One lysine stands out at the binding site of this target, an HPF/RaiA family ribosome-associated protein from a Planctomycetota bacterium. It rises from a β-strand and offers a binder both a charged tip to pair with and a hydrocarbon stem to lean against. Our binder is a helical miniprotein of 76 residues.

Target sequence: MKITITHRHLTLTDEVKERIEQRVGVALGRFGDRIKQVSVKFMNGKTNGDAPEYLCVIEIELNKKLKVKAADRDVLSAMDLALEHATRSIAHSLTMESGRGLGGNH

Starting design: LREIIARAERFMRRGEIRGAWEYLQALRRSGAISARTFRELVMTALILAVRYEAHADEAVFDAMMDEGARPDNADN

Predicted structure:
């Protein structure tokens, strides 16, 4: 499983990057032999408040691309929300896929 | 800038990410905002799109993501 982190116009410390990789690995590791690549992108902006908000977009390459999105006022929180969406999307996709080789309930 | 963000937000409340994208592009083309300001507004609009679940149009979302990731010295 190859992990790519993109964060243009947003500064992430080495500590935060390491935590991102660790949390992605923990959340998606059980699918790791099925996942070809994971792309994690971060952006920041300001909405109607003055405090920054963060967008996390996770694109997961299985037999097809899955994309999930979440936003929060904390970078790691936005990522955790997106990972929760990702694990559900991956599990659903793999359930549909498992019917191809072993037969199954879909 | 607050008025521009508010208008983009109104588009997103209505589920109209393409409307917001076209509005911001029109401001950029007319010269009303700089390339840097346009990119920053696009990033804010993306957050609003996620907040209001207005991002079903993946092609528009992806185009806005590409703009938000653009280096500062790019023209668009």
């Amino acid at each position: 499983m190859k992990i790519t982190i993109t964060h243009r116009h947003l500064t992430l410390t080495d500590e935060v990057k390491e935590r991102i990789e660790q949390r992605v690995g923990v959340a998606l590791g059980r699918f790791g032999d099925r996942i070809k690549q994971v792309s994690v992108k971060f952006m920041n902006g300001k909405t109607n408040g003055d405090a920054p908000e963060y967008l996390c977009v996770i694109e997961i390459e299985l037999n097809k691309k899955l994309k999930v999105k979440a936003a929060d006022r904390d970078v790691l929180s936005a990522m955790d929300l997106a990972l929760e969406h990702a694990t559900r999307s991956i599990a659903h996709s793999l359930t549909m896929e498992s019917g191809r080789g072993l037969g199954g309930n879909h | 800038l607050r008025e521009i963000i508010a208008r983009a937000e109104r588009f997103m409340r209505r589920g109209e990410i393409r409307g917001a994208w076209e509005y911001l592009q029109a401001l950029r083309r007319s010269g009303a905002i700089s390339a840097r300001t346009f990119r920053e507004l696009v990033m804010t609009a993306l957050i609003l799109a996620v907040r209001y679940e207005a991002h079903a149009d993946e092609a528009v979302f992806d185009a806005m993501m590409d703009e938000g990731a653009r280096p500062d010295n790019a023209d668009n």

Every structure and outcome here is a computed prediction, with no binding experiment behind it.

That lysine is target Lys69, met in the starting design by binder Val50, His55, Glu58 and Phe61. The target's strands also present Lys67 and the nonpolar Met43, Leu55 and Val57, while its loops supply His9, Glu53 and the stretch from Gly45 to Asn48. The binder faces them mainly with helices 3 and 4. Note that both chains begin with a Met43. We compare each mutant with the reference, meaning the best design so far.

## Mutant 1: P71Y

The binder bearing P71Y is predicted to perform like the reference. Pro71, in the loop after helix 4, only grazes target His9. Tyrosine lies against target Arg8 instead, and binder Ala69 gains a backbone hydrogen bond to that arginine. The added contacts bring no clear benefit, and proline stays.

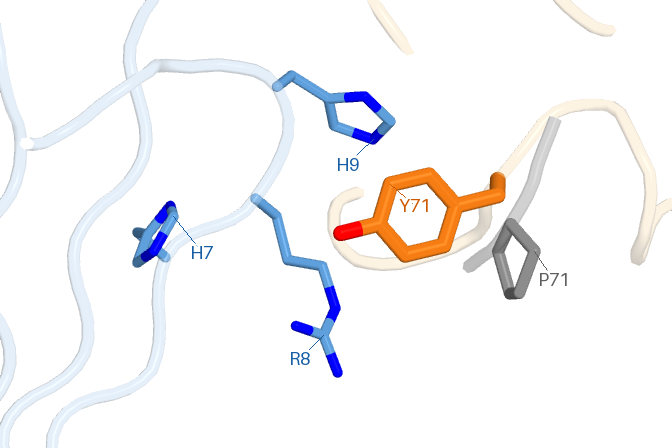
P71Y beside target His7, Arg8 and His9, with the old side chain in gray, the new one in orange and target residues in blue. In every panel, a dashed line is a polar contact in that particular model; the text counts only contacts that most of the models share.

## Mutant 2: M65F

Should M65F be made, recognition of the target is expected to continue largely unaltered. Met65, on helix 4, rests on target Lys41, Met43 and Val57. Phenylalanine keeps these partners and reaches target Leu55 too. The patch appears to accept either nonpolar side chain, and the reference stands.

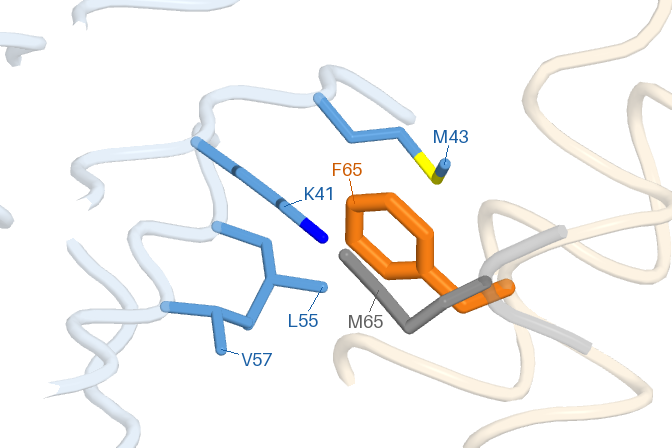
M65F with target Lys41, Met43, Leu55 and Val57.

## Mutant 3: F61R

In terms of predicted binding, F61R makes the binder far inferior to the reference. Phe61, on helix 4, lies against target Val57 and Lys69. The mutant cannot be placed reliably on the target, so we can only infer the cause: arginine removes a nonpolar ring and brings positive charge toward a lysine.

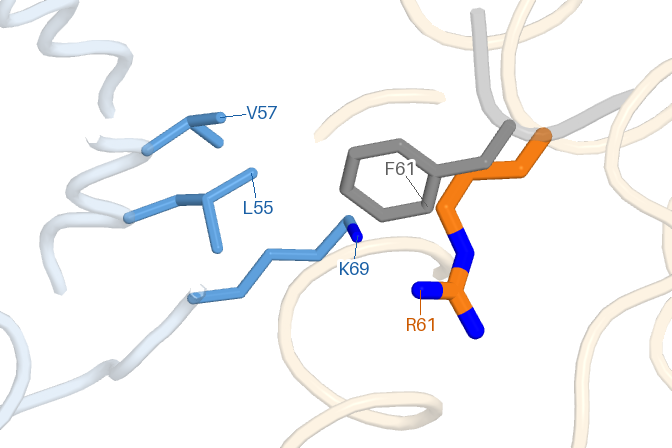
F61R with target Leu55, Val57 and Lys69.

## Mutant 4: F61D

The computed effect of F61D on binding is strongly negative. A carboxylate might seem a natural partner for target Lys69, yet no dependable binding arrangement emerges. Since both charges fare badly here, the likelier requirement is nonpolar cover for target Val57 and the lysine's stem.

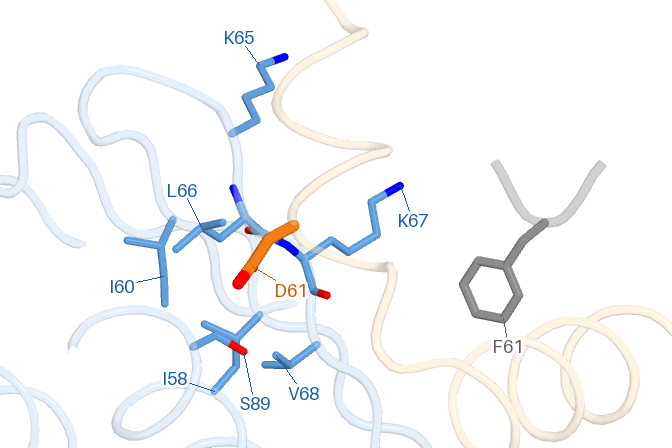
F61D laid onto the reference's pose, with target residues including Ile58, Ile60, Lys67 and Val68.

## Mutant 5: E58A+F61Y+A69L

When E58A+F61Y+A69L is introduced into the reference, predicted binding declines. These helix 4 swaps remove the salt bridges from Glu58 to target Lys67 and Lys69, add a hydroxyl to the Phe61 ring, and enlarge an alanine that skims target Arg8, His9 and Met43. The modelled complex is uncertain, and any of the swaps could be responsible.

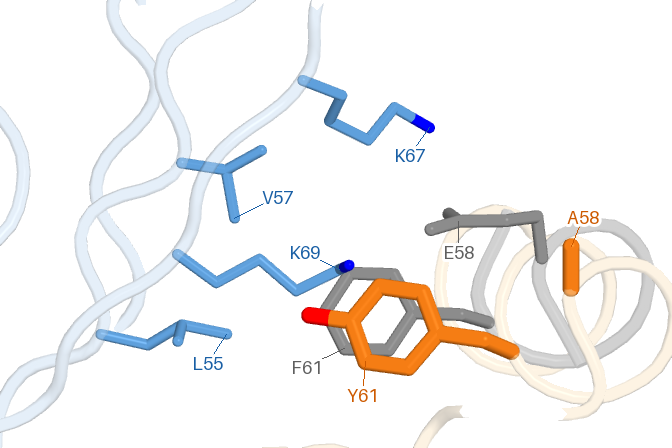
F61Y and E58A with target Leu55, Val57, Lys67 and Lys69.

## Mutant 6: M65W

The binder bearing M65W is predicted to stick to the target about as well as the reference. The broad indole keeps methionine's partners and adds target Phe42 and Leu55. Meanwhile, binder Thr44 and Leu48 lose packing against the target loop around Thr47. Gain and loss may cancel, and the reference is unchanged.

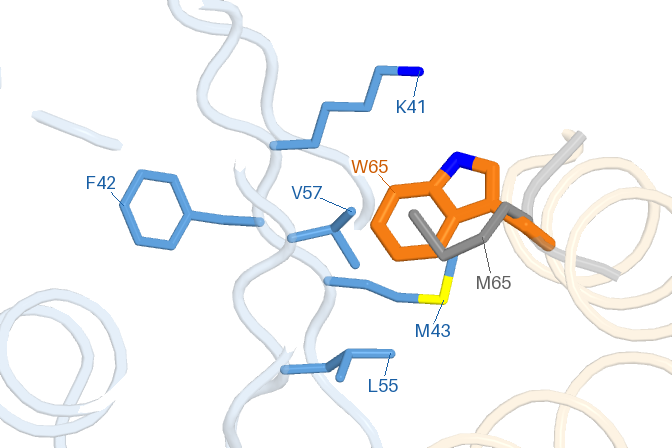
M65W with target Lys41, Phe42, Met43, Leu55 and Val57.

## Mutant 7: R39Y+F61G

The binder bearing R39Y+F61G is predicted to underperform the reference by a wide margin. Arg39, on helix 3, originally leans on target His9, and the mutant has no trustworthy pose to compare. Glycine strips away the ring covering target Val57 and tends to loosen helices. That fits the earlier losses at position 61, although R39Y may contribute.

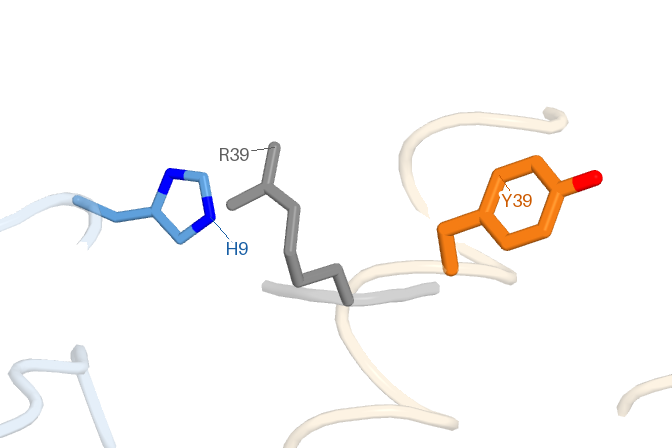
R39Y laid onto the reference's pose, beside target His9.

## Mutant 8: L46F+I47L+D72F

Should L46F+I47L+D72F be made, recognition of the target is expected to deteriorate sharply. On helix 3 of the reference, Leu46 brushes target Met43 and Leu55, and Ile47 sits against target Gly45 and Glu53. The binder's loop residue Asp72 just reaches target His9. The new rings may crowd the interface, but with the mutant's placement unresolved, no contact explains the loss.

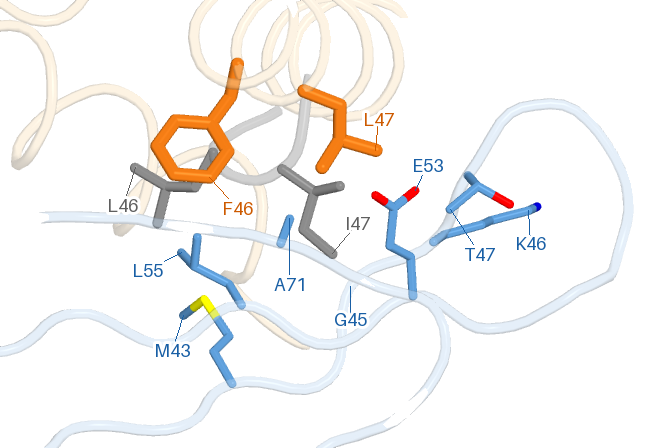
I47L and L46F with target residues including Met43, Gly45, Glu53 and Leu55.

## Mutant 9: M43R+M65W

In terms of predicted binding, M43R+M65W makes the binder superior to the reference. Binder Met43, on helix 3, touches only target Met43. Arginine preserves that contact and also packs against target His9 and hydrogen bonds to it. Trp65 again spreads across the target's strands.

M65W alone is neutral, so the gain probably comes from the arginine, by itself or in concert with the tryptophan. Both swaps enter the new reference.

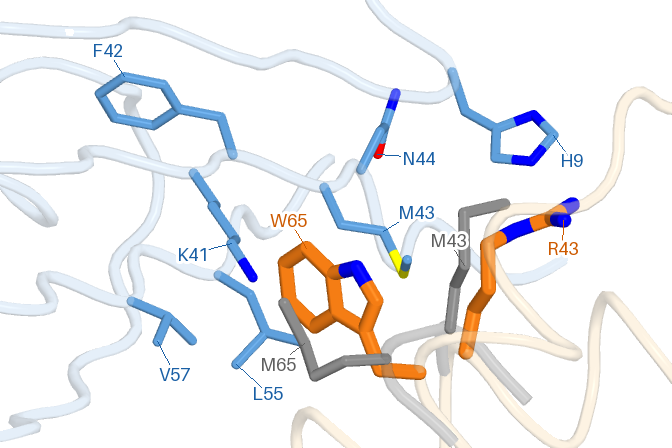
M65W and M43R with target residues including His9, Phe42, Met43 and Leu55.

## Mutant 10: E40D+L46V+R51Y

The computed effect of E40D+L46V+R51Y on binding is negative. All three lie on helix 3. Asp40 loses glutamate's faint contact with target Asn48, and Val46 still meets target Leu55. Tyr51 trades the salt bridge to target Glu53 for packing on target Pro52. The lost charge pair is a plausible cause, though it is not tested separately.

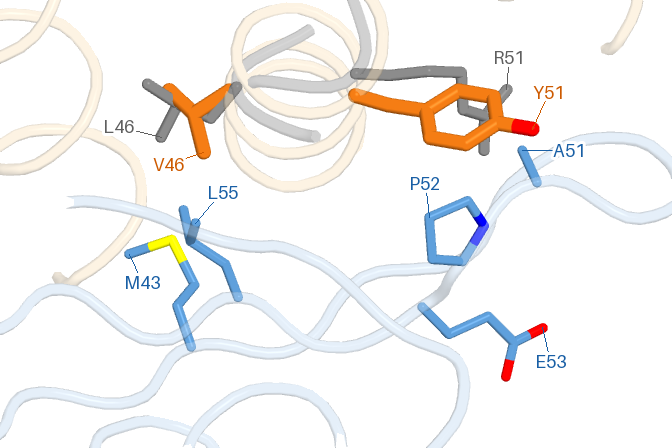
L46V and R51Y with target residues including Pro52, Glu53 and Leu55.

## Mutant 11: V50I

When V50I is introduced into the reference, predicted binding improves. This helix 3 position touches target Leu55, Lys69, Ala70 and Ala71 both before and after, and binder Arg43 now also meets target Gly45. Isoleucine keeps valine's branched shape and adds one carbon, so it probably fills the same space more snugly. We carry V50I forward.

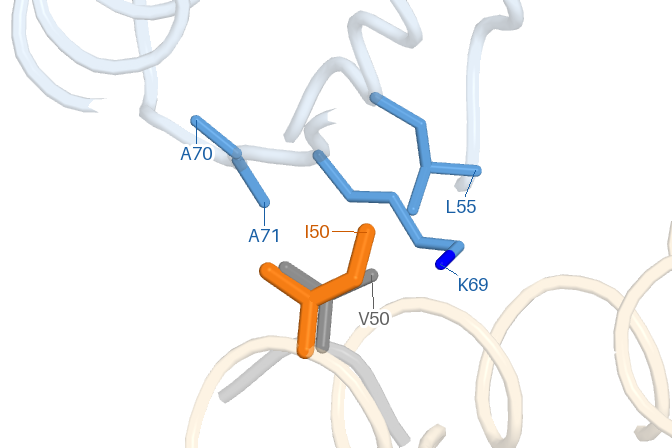
V50I with target Leu55, Lys69, Ala70 and Ala71.

## Mutant 12: E40D+I47V

The binder bearing E40D+I47V is predicted to stick to the target less well than the reference. Asp40 now touches target Lys46, while Val47 retains target Gly45, Glu53 and Leu55. Nearby, binder Arg43 exchanges its hydrogen bond to target His9 for one to the backbone of target Asn44, and binder Ile50 leaves target Leu55. The shorter side chains may reseat helix 3 unfavorably.

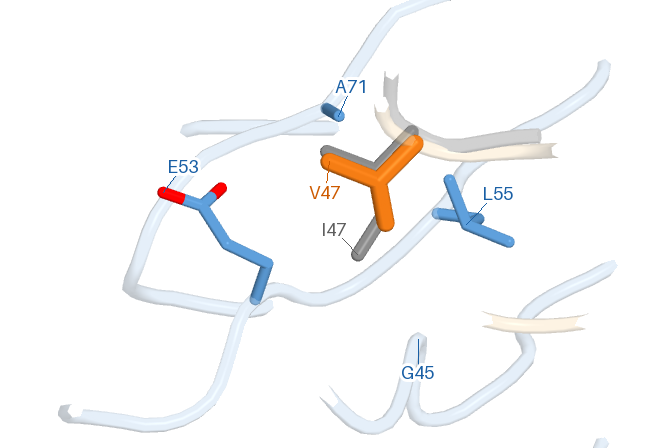
I47V with target Gly45, Glu53, Leu55 and Ala71.

## Mutant 13: I5T+A26S+I47L

The binder bearing I5T+A26S+I47L is predicted to outperform the reference. Positions 5 and 26, on helices 1 and 2, have no lasting target contact before or after. Leu47 keeps target Glu53 and Leu55 but shifts from Gly45 to Lys46. Binder Thr44 now hydrogen bonds to the backbone of target Gly45, and binder Arg43 reaches target Thr47.

Leucine's different branching may let this target loop settle against helix 3, although the other swaps could act through the fold. I47L also appears in mutant 8, so context evidently matters. All three swaps join the reference.

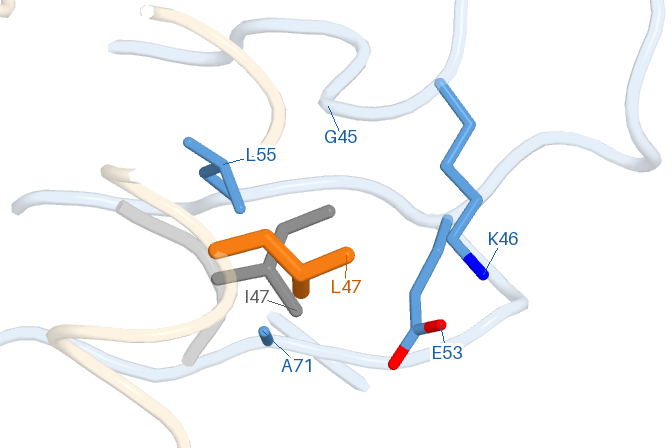
I47L with target Gly45, Lys46, Glu53, Leu55 and Ala71.

## Mutant 14: R43V

Should R43V be made, recognition of the target is expected to deteriorate greatly. Valine still touches target Met43 and Gly45 but cannot make arginine's hydrogen bonds to target His9 and Thr47. The bonds from binder Thr44 to target Gly45 vanish too. This single swap suggests that a long side chain with a polar tip secures both target loops.

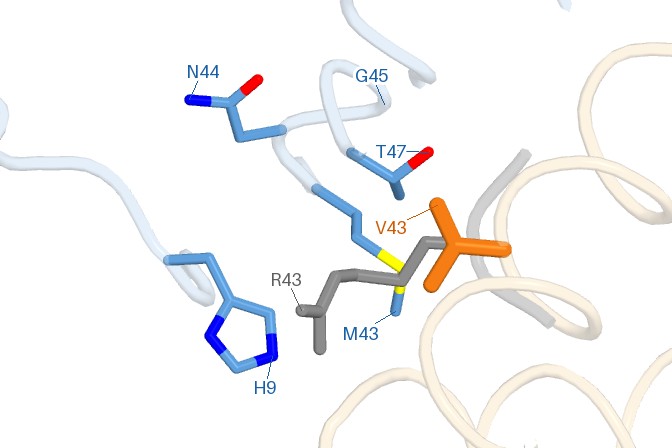
R43V with target His9, Met43, Asn44, Gly45 and Thr47.

## Mutant 15: E40D+L47M

In terms of predicted binding, E40D+L47M makes the binder inferior to the reference. Position 40 moves from target Asn48 to Thr47, and binder Met47 gives up target Lys46. The hydrogen bonds from binder Arg43 to target Thr47 and from binder Thr44 to target Gly45 disappear. Either swap could be disturbing the fit against this loop.

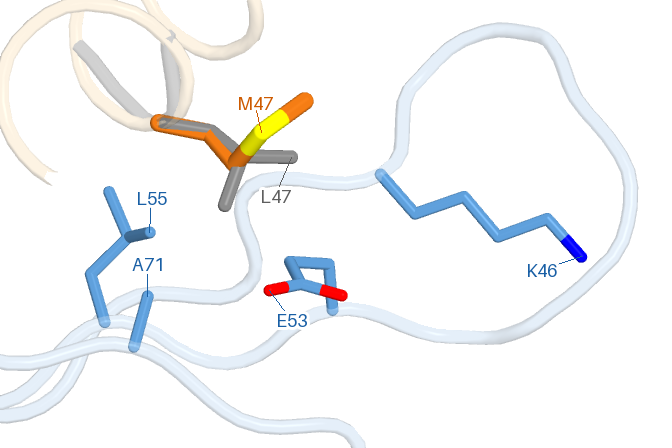
L47M with target Lys46, Glu53, Leu55 and Ala71.

## Mutant 16: E58K+P71F+D72T

The computed effect of E58K+P71F+D72T on binding is negative. Reversing the charge at position 58 abolishes the salt bridges to target Lys67 and Lys69. In the binder's tail, Phe71 settles against target Arg8 and His9, while Thr72 loses a glancing contact with that histidine. The charge reversal is the natural suspect, as mutant 5 also lacks Glu58, but neither mutant isolates it.

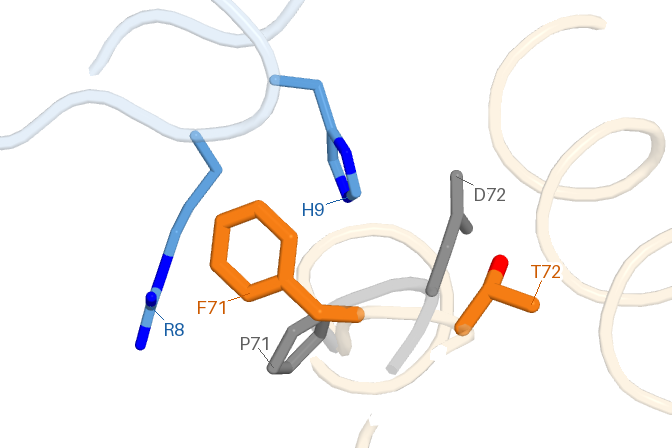
P71F and D72T with target Arg8 and His9.

## Mutant 17: H55L+G68A

When H55L+G68A is introduced into the reference, predicted binding declines steeply. Binder Leu55, in the loop before helix 4, still touches target Lys69 but lacks histidine's hydrogen bond. Ala68, on helix 4, keeps its backbone bond to target His9 and newly contacts target Met43.

Binder Arg43 loses that same methionine, along with its hydrogen bonds to target His9 and Thr47. The added methyl may displace the arginine, the missing histidine may matter, or both.

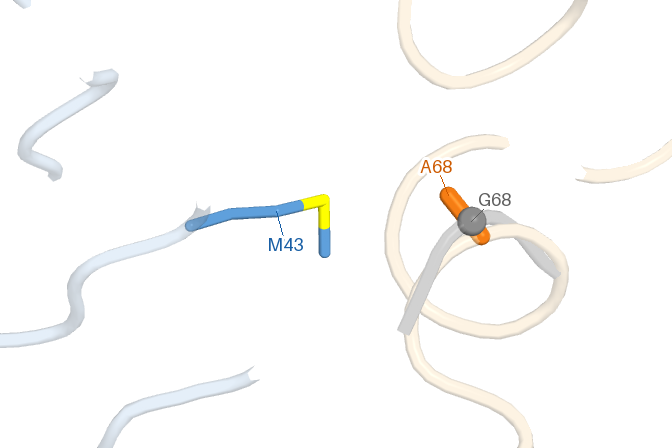
G68A beside target Met43.

## Mutant 18: I50Q+W65M

The binder bearing I50Q+W65M is predicted to stick to the target far worse than the reference. Gln50 keeps isoleucine's neighbors, target Leu55, Lys69 and Ala70, but brings a polar amide among them. Met65 retains only target Met43 from tryptophan's wide footprint. Since methionine matches tryptophan in the starting design, burying the amide may be the larger cost, though the swaps are not separated.

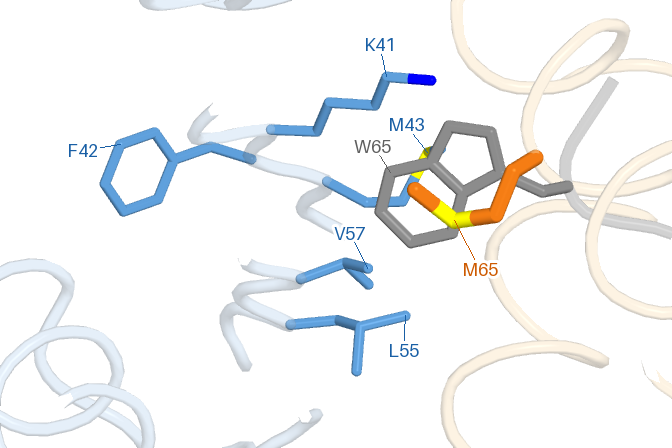
W65M with target Lys41, Phe42, Met43, Leu55 and Val57.

## Mutant 19: W65F+A69I

The binder bearing W65F+A69I is predicted to underperform the reference badly. Phe65 loses target Phe42. Ile69 keeps alanine's contact with target Arg8, adds a backbone hydrogen bond to it and reaches target Met43, while binder Arg43 lets go of target Gly45 and Thr47. Phenylalanine is tolerated in mutant 2, so bulk at position 69, or the combination, may be the trouble.

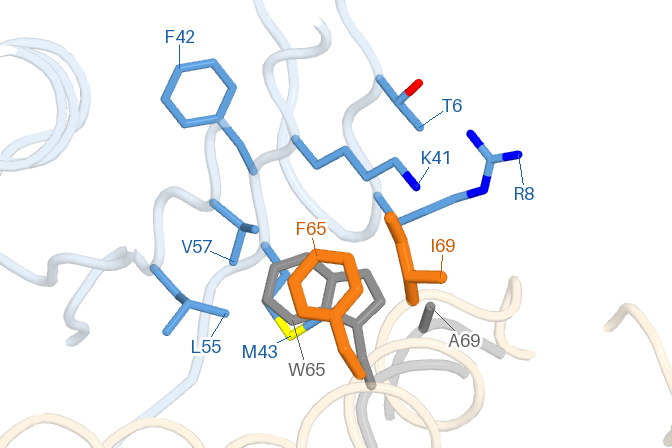
W65F and A69I with target residues including Arg8, Phe42, Met43 and Val57.

## What this target wants

The best design is mutant 13, which carries I5T+A26S+M43R+I47L+V50I+M65W relative to the start. It is predicted to bind far better than the starting design, and its interface is modelled with confidence.

Final design: LREITARAERFMRRGEIRGAWEYLQSLRRSGAISARTFRELVRTALLLAIRYEAHADEAVFDAMWDEGARPDNADN

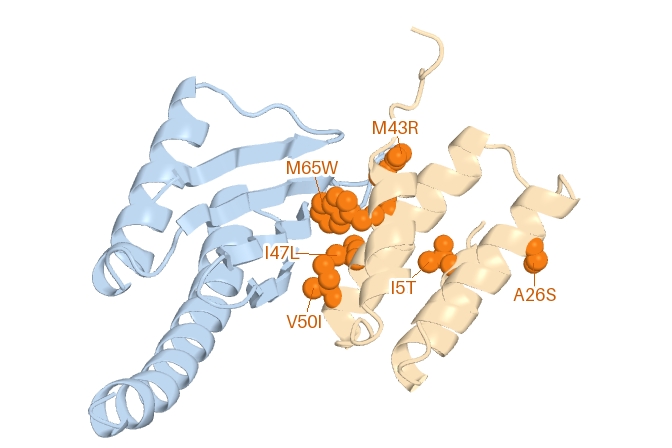
The whole final complex, with the target in pale blue, the binder in pale orange and side chains that differ from the start as orange spheres.

The predictions favor nonpolar cover for the target's strands: phenylalanine at binder position 61, isoleucine at 50 and a large hydrophobic residue at 65, here tryptophan. Against the target's loops they favor arginine at 43, hydrogen bonding to target His9 and Thr47, accompanied in the best design by binder Thr44 and Leu47. Around this core they favor keeping polar partners for the target's charges, although that evidence is less direct: binder Glu58 for both Lys67 and Lys69, binder Asp62 for Lys67, binder His55 for Lys69, and binder Arg51 for Glu53.

The clearest things to avoid in the binder are a charge at 61 and a short nonpolar residue at 43. Combined swaps also caution against a polar residue at 50, aspartate at 40 and extra bulk at 68 or 69. Added contacts in the tail bring no evident reward, so the predictions favor a close fit in the core that leaves the hydrogen bonds to the target's loops intact.